Designing a nanobody against a universal stress protein

A leucine on a loop of the target sat against three aromatic side chains of the starting nanobody, a tyrosine and two tryptophans. That target was a universal stress protein from a Cyclobacteriaceae bacterium. Every structure and binding outcome here was predicted by a model, and none was measured at the bench.

The target sequence was: MKAILCAIDLNRASEGVLHAAIELAAEKQTNVIALFAYRLLEHNGEGIAEYRKKTEAAARQEFDELLKRVKADKTGVPVEFITEIGFTADRIDYYVRSNKVSYIVLSRQLAVMMNEQKGLTFTHFINAIKIPVLIVPEEIVETV

The starting nanobody was: EVQLVESGGGLVQAGGSLRLSCVASGITLGTNIVAWYRQPPGNERDWVATIFFESLLYADSVKGRFTVSRDNAKNTLYLQMNSLEPEDTATYYCWDNYGLIWGQGTLVTVSS

Computed backbone of the complex, before any changes:
Amino acid sequence: MKAILCAIDLNRASEGVLHAAIELAAEKQTNVIALFAYRLLEHNGEGIAEYRKKTEAAARQEFDELLKRVKADKTGVPVEFITEIGFTADRIDYYVRSNKVSYIVLSRQLAVMMNEQKGLTFTHFINAIKIPVLIVPEEIVETV
Amino acid sequence: EVQLVESGGGLVQAGGSLRLSCVASGITLGTNIVAWYRQPPGNERDWVATIFFESLLYADSVKGRFTVSRDNAKNTLYLQMNSLEPEDTATYYCWDNYGLIWGQGTLVTVSS
Repeated sequence: MKAILCAIDLNRASEGVLHAAIELAAEKQTNVIALFAYRLLEHNGEGIAEYRKKTEAAARQEFDELLKRVKADKTGVPVEFITEIGFTADRIDYYVRSNKVSYIVLSRQLAVMMNEQKGLTFTHFINAIKIPVLIVPEEIVETV
Repeated sequence: EVQLVESGGGLVQAGGSLRLSCVASGITLGTNIVAWYRQPPGNERDWVATIFFESLLYADSVKGRFTVSRDNAKNTLYLQMNSLEPEDTATYYCWDNYGLIWGQGTLVTVSS
């Protein structure tokens, strides 16, 4: 059973994204992998381990609060949270090529960020990906 | 085009205070992850503090003495440095995860 990959930032727009991923996973009778990618800067001196530890602990805390807000504990859908070093697009590509995910879910804001951060445009990313991508607009979730 | 400009560095006596500013242009600095790093003379760049979504993260060496904050209306990141020690002498850089860029740096010298 292939999982739903939810590429997530840990902001308010992520409530709608995570909610949509959980609903899709319930429909497909599968689980969610919530992926947060962050960077190690090449100039981190002796503090690399400290930075990683504090960053991953904070990410876990932010995600746990997000998960409570979407009331995921009432759905029966298993949700795994993964923090990984790298660019979000590269980490998504890794999971797609590993053949372990069936859908990608991300916010419009994150899609825009991926388009601007690297030479890999969002259009190029979408053309390379052979599985469905669901983009969740955060403005509709918040303003209505 | 896209720039981060740090300011507020200078010479200060041990025990003193400074407030650093980082003003962004060409991008919106008010992203979810912004940080301060420092490079002591002759050493590699070290992490100082991060605004990580709703969380404030500090290196142990500065915790309790430094405070990171931002003003999104002014597109500016701040670092309030109190109880400065000679070991805080470094060039301080801001970093924006959205733009993947560094500022030019501002020098802080703490004399004993």

Residues are numbered sequentially along each chain, not by an antibody scheme. The leucine was target L41, and its partners were binder Y37, W95 and W102. Each variant carried substitutions made in the best binder up to that point, the parent sequence.

1. T to V at position 50, with L to N at position 100, was computed to be strongly unfavorable. In the parent sequence, T50 of CDR2 only grazed target Y51, while L100 of CDR3 lay against target F87 and Q117. The variant could not be placed reliably, so its contacts were unknown. A polar amide probably made a poor partner for the phenyl ring, though neither substitution was tested alone.

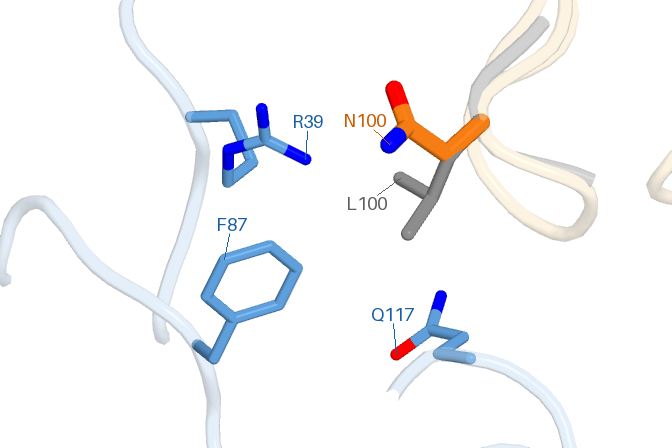
L to N at position 100 is overlaid on the parent pose, with the old side chain gray, the new one orange, and target R39, F87 and Q117 blue. Throughout, dashed lines are the polar contacts of just the one model drawn; some don't hold up in repeat predictions, and the text doesn't count them.

2. Pairing T to I at position 50 with Y to R at position 98 was computed to be highly unfavorable. Binder Y98 had rested on target M113 and hydrogen-bonded to target E116. Arginine could in principle pair with that glutamate, but no dependable complex emerged. Either the missing ring or the added bulk at position 50 may have been responsible.

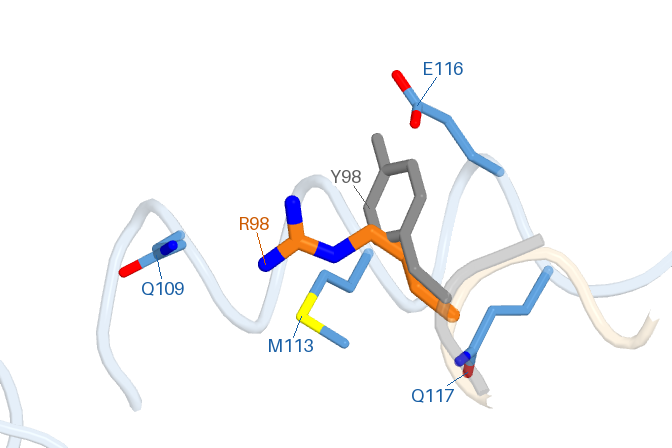
Y to R at position 98 is overlaid on the parent pose beside target Q109, M113, E116 and Q117.

3. S to R at position 55 and L to T at position 57 were together computed to be very unfavorable. Binder S55 had hydrogen-bonded to target E62 through both backbone and side chain, and binder L57 had covered target A58 on the same helix. The variant gave up a hydroxyl and a hydrophobic contact at once, and its uncertain placement left their effects unresolved.

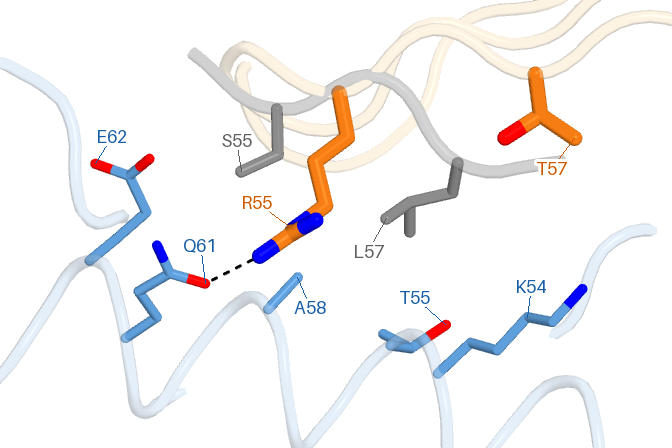
S to R at position 55 and L to T at position 57 appear with target K54, A58, Q61 and E62.

4. The variant with N to S at position 32 and S to I at position 55 was computed to be unfavorable by a wide margin. N32, in CDR1, had only brushed target D9 and N11. No clear binding mode remained, perhaps because isoleucine could not replace serine's side-chain hydrogen bond to target E62.

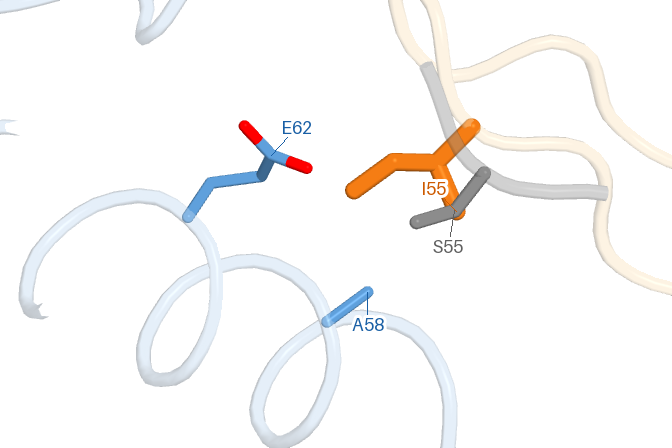
S to I at position 55 is shown beside target A58 and E62.

5. Y to H at position 58 came with N to R at position 97, and the result was computed to be strongly unfavorable. Binder Y58 had made a backbone hydrogen bond to target K54, and binder N97 had lightly touched target R39 and Q117. Histidine offered the same backbone, so repulsion between the two arginines was a plausible cause, although there was no trustworthy pose to check.

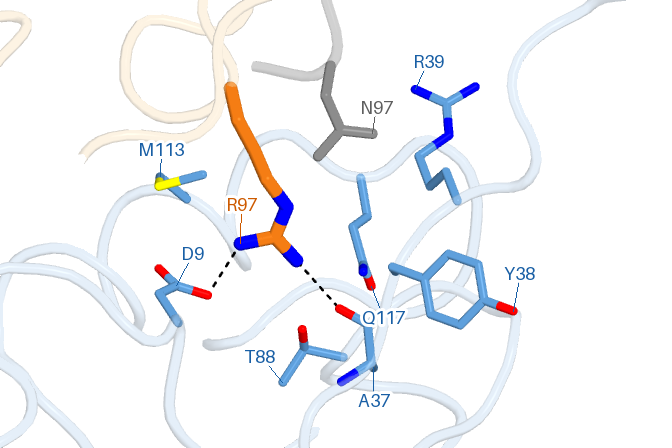
N to R at position 97 is drawn among target D9, Y38, R39, M113 and Q117.

6. Combining T to E at position 50 with A to L at position 59 was computed to be markedly unfavorable. Both original residues had made only glancing contacts, T50 with target Y51 and A59 with target E50 and K54. Those contacts did not explain why the predicted complex became unreliable, though larger side chains may have lacked room.

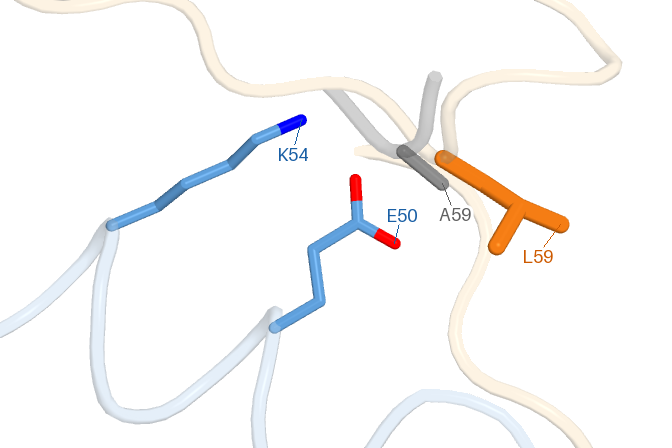
A to L at position 59 appears next to target E50 and K54.

7. A single substitution, E to G at position 54, was computed to be highly unfavorable. Binder E54 had leaned on target E62 and hydrogen-bonded to it through the backbone, whereas the variant found no settled position. Glycine removed the side-chain packing and may also have loosened the CDR2 turn.

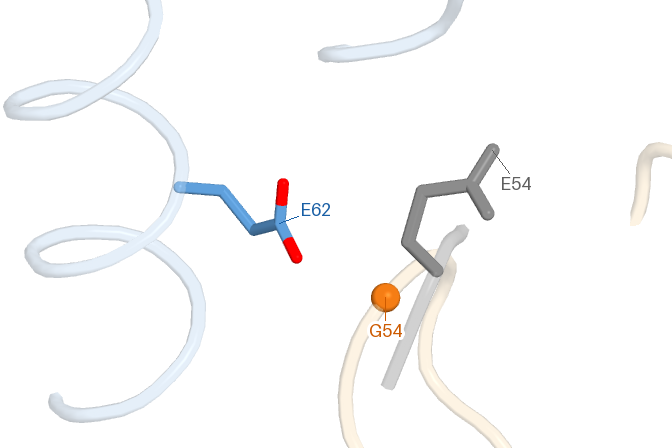
E to G at position 54 is shown with target E62.

8. F to L at position 53, together with Y to K at position 98, was computed to be very unfavorable. Binder F53 had spread across target D9, L10, N11 and F36, and binder Y98 had met target M113 and E116. Removing two rings at once plausibly cost too much packing surface, but the new contacts could not be assigned.

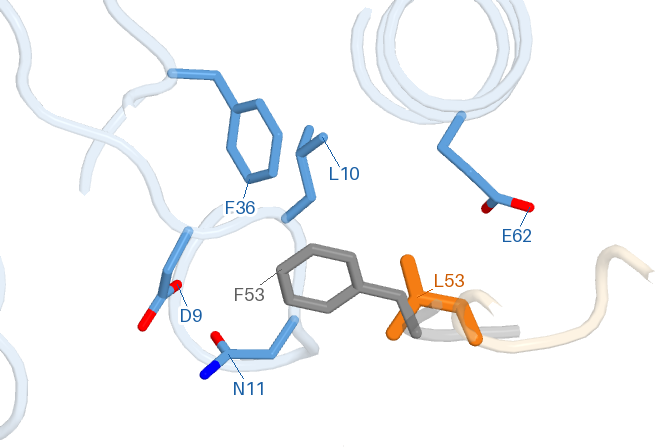
F to L at position 53 is drawn with target D9, L10, N11, F36 and E62.

9. E to G at position 54, this time with S to F at position 55, was computed to be strongly unfavorable. Both of the binder's hydrogen-bonding partners for target E62 were replaced, and no convincing pose resulted. Since the glycine had been damaging alone, this said little about the phenylalanine.

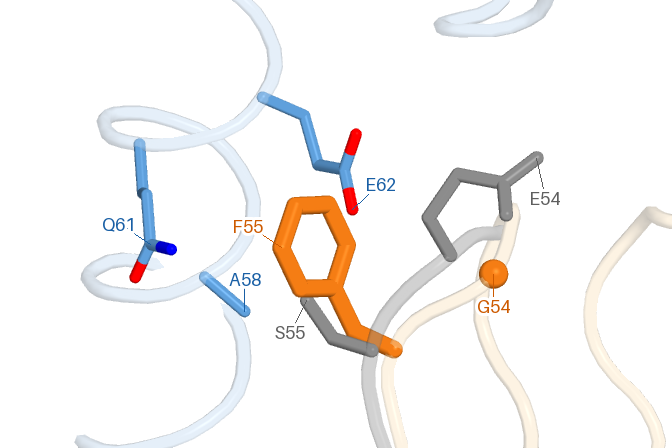
E to G at position 54 and S to F at position 55 are overlaid on the parent pose near target A58, Q61 and E62.

10. With N to R at position 97 and L to I at position 100, the outcome was computed to be heavily unfavorable, and the placement was again doubtful. Arginine brought positive charge to a position near target R39, while isoleucine, branching closer to the backbone, may have fitted target F87 less well than leucine. Either could have contributed.

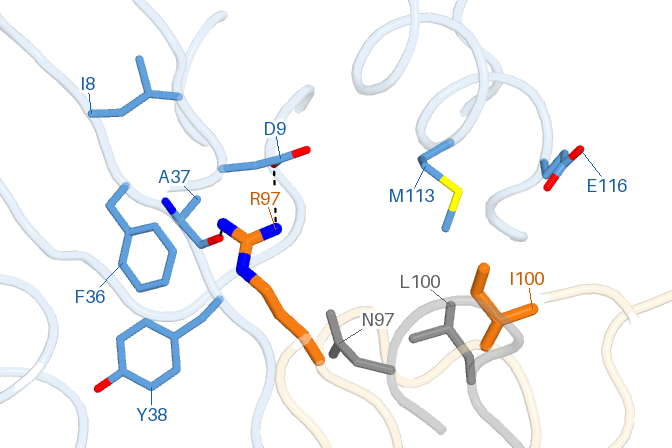
N to R at position 97 and L to I at position 100 appear with target D9, F36, Y38, M113 and E116.

11. A single substitution, N to R at position 32, was computed to be favorable. Where asparagine had skimmed target D9 and N11, arginine formed a salt bridge with target E116. Binder Y98 also gained a hydrogen bond to target D9. A long, positive side chain apparently suited this acidic patch, and the variant became the parent sequence.

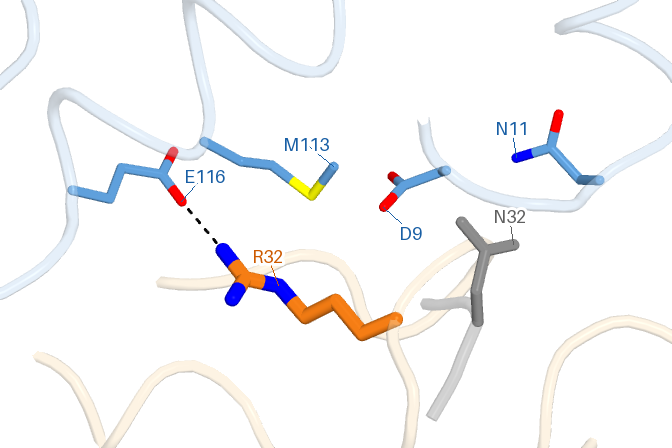
N to R at position 32 is shown among target D9, N11, M113 and E116.

12. On its own, S to F at position 55 was computed to be strongly unfavorable. Serine's two hydrogen bonds to target E62 gave way to a complex too uncertain to interpret. This isolated the phenylalanine and suggested that a bulky nonpolar group was a poor neighbor for the carboxylate.

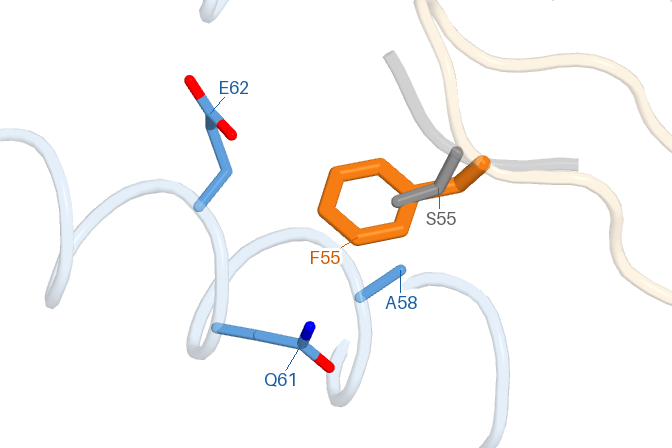
S to F at position 55 is drawn beside target A58, Q61 and E62.

13. T to F at position 50 was computed to be unfavorable to a large degree. Threonine had scarcely reached target Y51, and with phenylalanine the binder had no reliable placement. Every replacement here had fared badly, though only this one was tested alone. Threonine may have supported the binder's own shape, since its slight contact explained little.

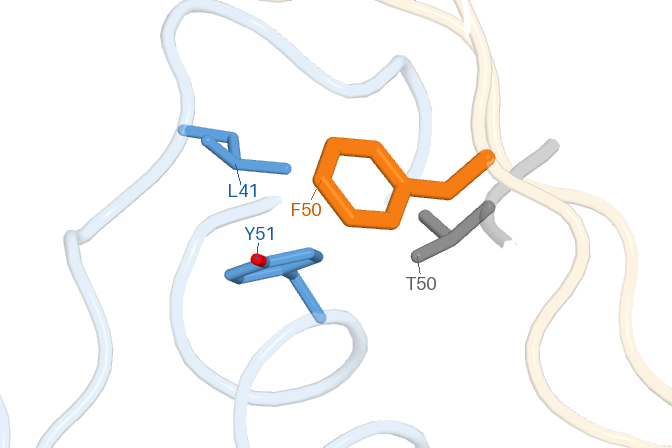
T to F at position 50 appears with target L41 and Y51.

14. E to K at position 54 and Y to W at position 98 were jointly computed to be favorable. Tyrosine had touched target M113 and hydrogen-bonded to target D9. Tryptophan lay against target R39, L110, M113, M114 and Q117, hydrogen-bonding to the backbone of M113 and, through its own backbone, to Q117. Binder K54 still packed against target E62 but lacked the earlier backbone bond. Elsewhere, binder N97 gained a hydrogen bond to target Y51, binder F53 left target D9 and F36, and binder S55 lost its backbone bond to target E62. The broad indole probably suited the methionine-rich patch, and lysine may have eased repulsion from the acidic helix. Both were carried forward, with their shares of the gain unknown.

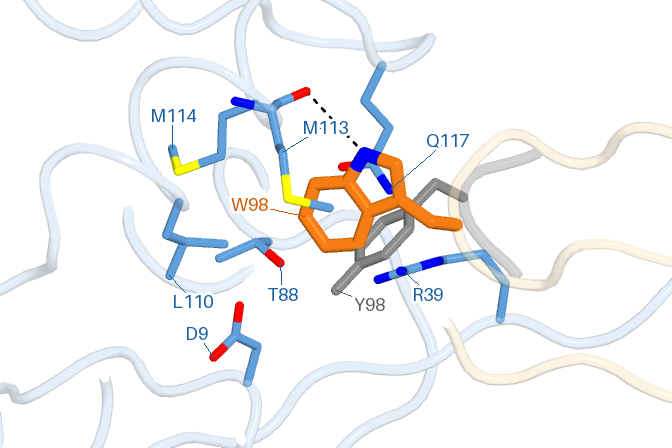
Y to W at position 98 is shown among target R39, L110, M113, M114 and Q117.

15. L to A at position 57 was computed to be highly unfavorable. Leucine had spanned target K54 and A58, whereas alanine reached only the lysine. A new contact between binder T31 and target N11 evidently did not compensate. The small target alanine seemed to leave a space on the helix that needed leucine's reach.

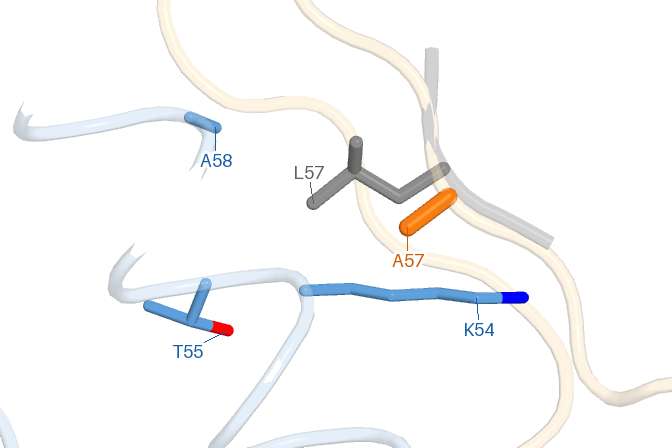
L to A at position 57 is drawn with target K54, T55 and A58.

16. T to Y at position 31, with K to E at position 54, was computed to be very unfavorable. Binder T31 had just reached target Q109, binder K54 had rested on target E62, and the variant gave no credible pose. Restoring a negative charge beside that glutamate may have hurt, but earlier parent sequences had tolerated it, so the bulky tyrosine was also a suspect.

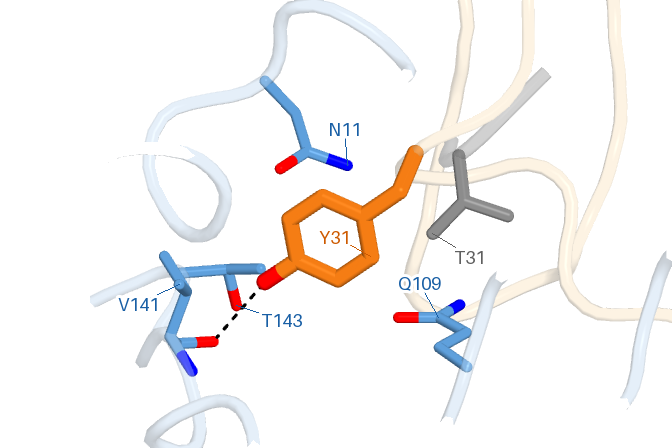
T to Y at position 31 appears with target N11, Q109, V141 and T143.

17. F to V at position 53, with S to R at position 55, was computed to be favorable. Phenylalanine had been contacting target N11 and E62, and valine met target L10 and E62. Serine by now only grazed the helix, whereas arginine lay along target A58, Q61 and E62, hydrogen-bonded to Q61 and formed salt bridges with target E62 and E65. Charge complementarity probably helped, and both substitutions entered the parent sequence. The same arginine had fared badly in variant 3, where binder L57 was lost and the surrounding sequence differed, so its value seemed to depend on context.

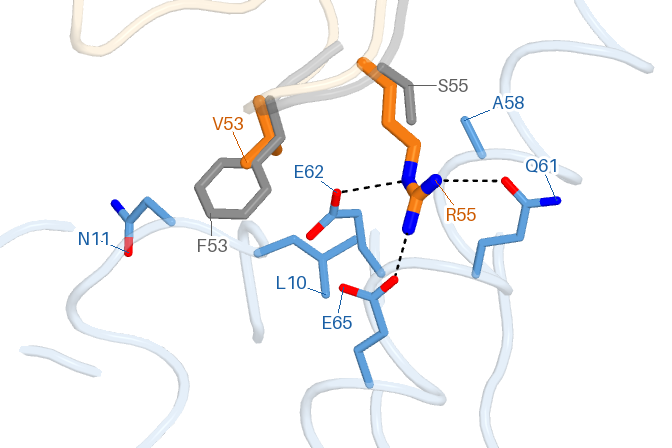
F to V at position 53 and S to R at position 55 are shown with target L10, A58, Q61, E62 and E65.

18. V to L at position 53 and L to I at position 57 were together computed to be unfavorable. Binder L53 kept valine's partners, target L10 and E62, but binder I57 met target K54 instead of target A58. Binder W98 lost its hydrogen bond to the backbone of target M113, while binder D46 gained a contact with target G45. As in variant 15, uncovering target A58 was a plausible cost, though here it was not isolated.

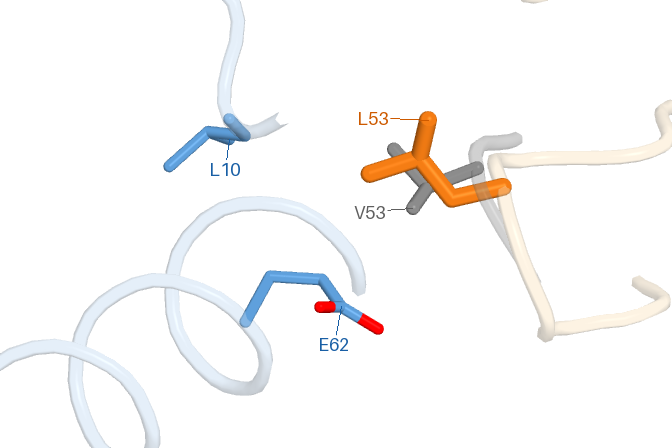
V to L at position 53 is drawn beside target L10 and E62.

The best design overall was variant 17, which carried R32, V53, K54, R55 and W98. It was computed to be far more favorable than the start, with a confidently predicted interface.

Its sequence was: EVQLVESGGGLVQAGGSLRLSCVASGITLGTRIVAWYRQPPGNERDWVATIFVKRLLYADSVKGRFTVSRDNAKNTLYLQMNSLEPEDTATYYCWDNWGLIWGQGTLVTVSS

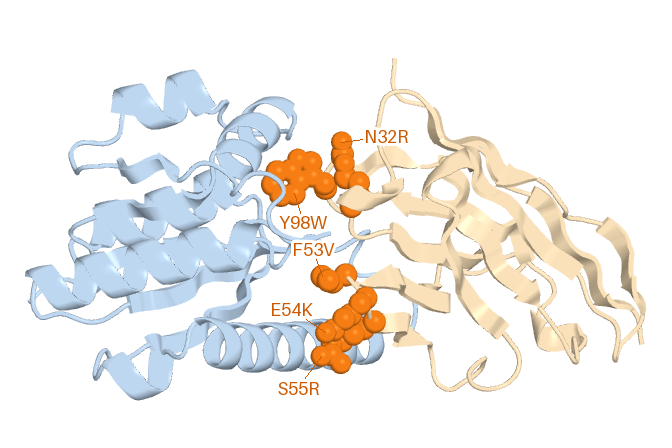
The final complex is shown with the target pale blue, the binder pale orange, and the side chains that differ from the start as orange spheres.

What, then, did this target want from a binder? The predictions favored designs that kept an aromatic base, with binder Y37, W95 and W102 around target L41, binder W47 on target Y51, and binder F52 against target L10, F36 and the adjoining helix. Binder D60 added a salt bridge to target K54. None of these binder positions was varied, so their importance was inferred from contacts alone.

Around that base, the predictions favored long, positive side chains facing the target's glutamates: binder R32 for target E116, binder R55 for target E62 and E65, and binder K54 for target E65, despite the nearby like charge of target R69. They also favored hydrophobic groups of fitting shape, with tryptophan at position 98 on the methionine patch, leucine at 57 over target A58, valine at 53 against target L10 and leucine at 100 on target F87.

The clearest things to avoid, each computed to be unfavorable alone, were glycine at binder position 54, phenylalanine at 50 or 55, and alanine at 57. Positive side chains at 97 or 98 appeared only in unfavorable pairs, a weaker warning that suggested keeping added charge to positions where it could reach an acidic partner without displacing useful packing.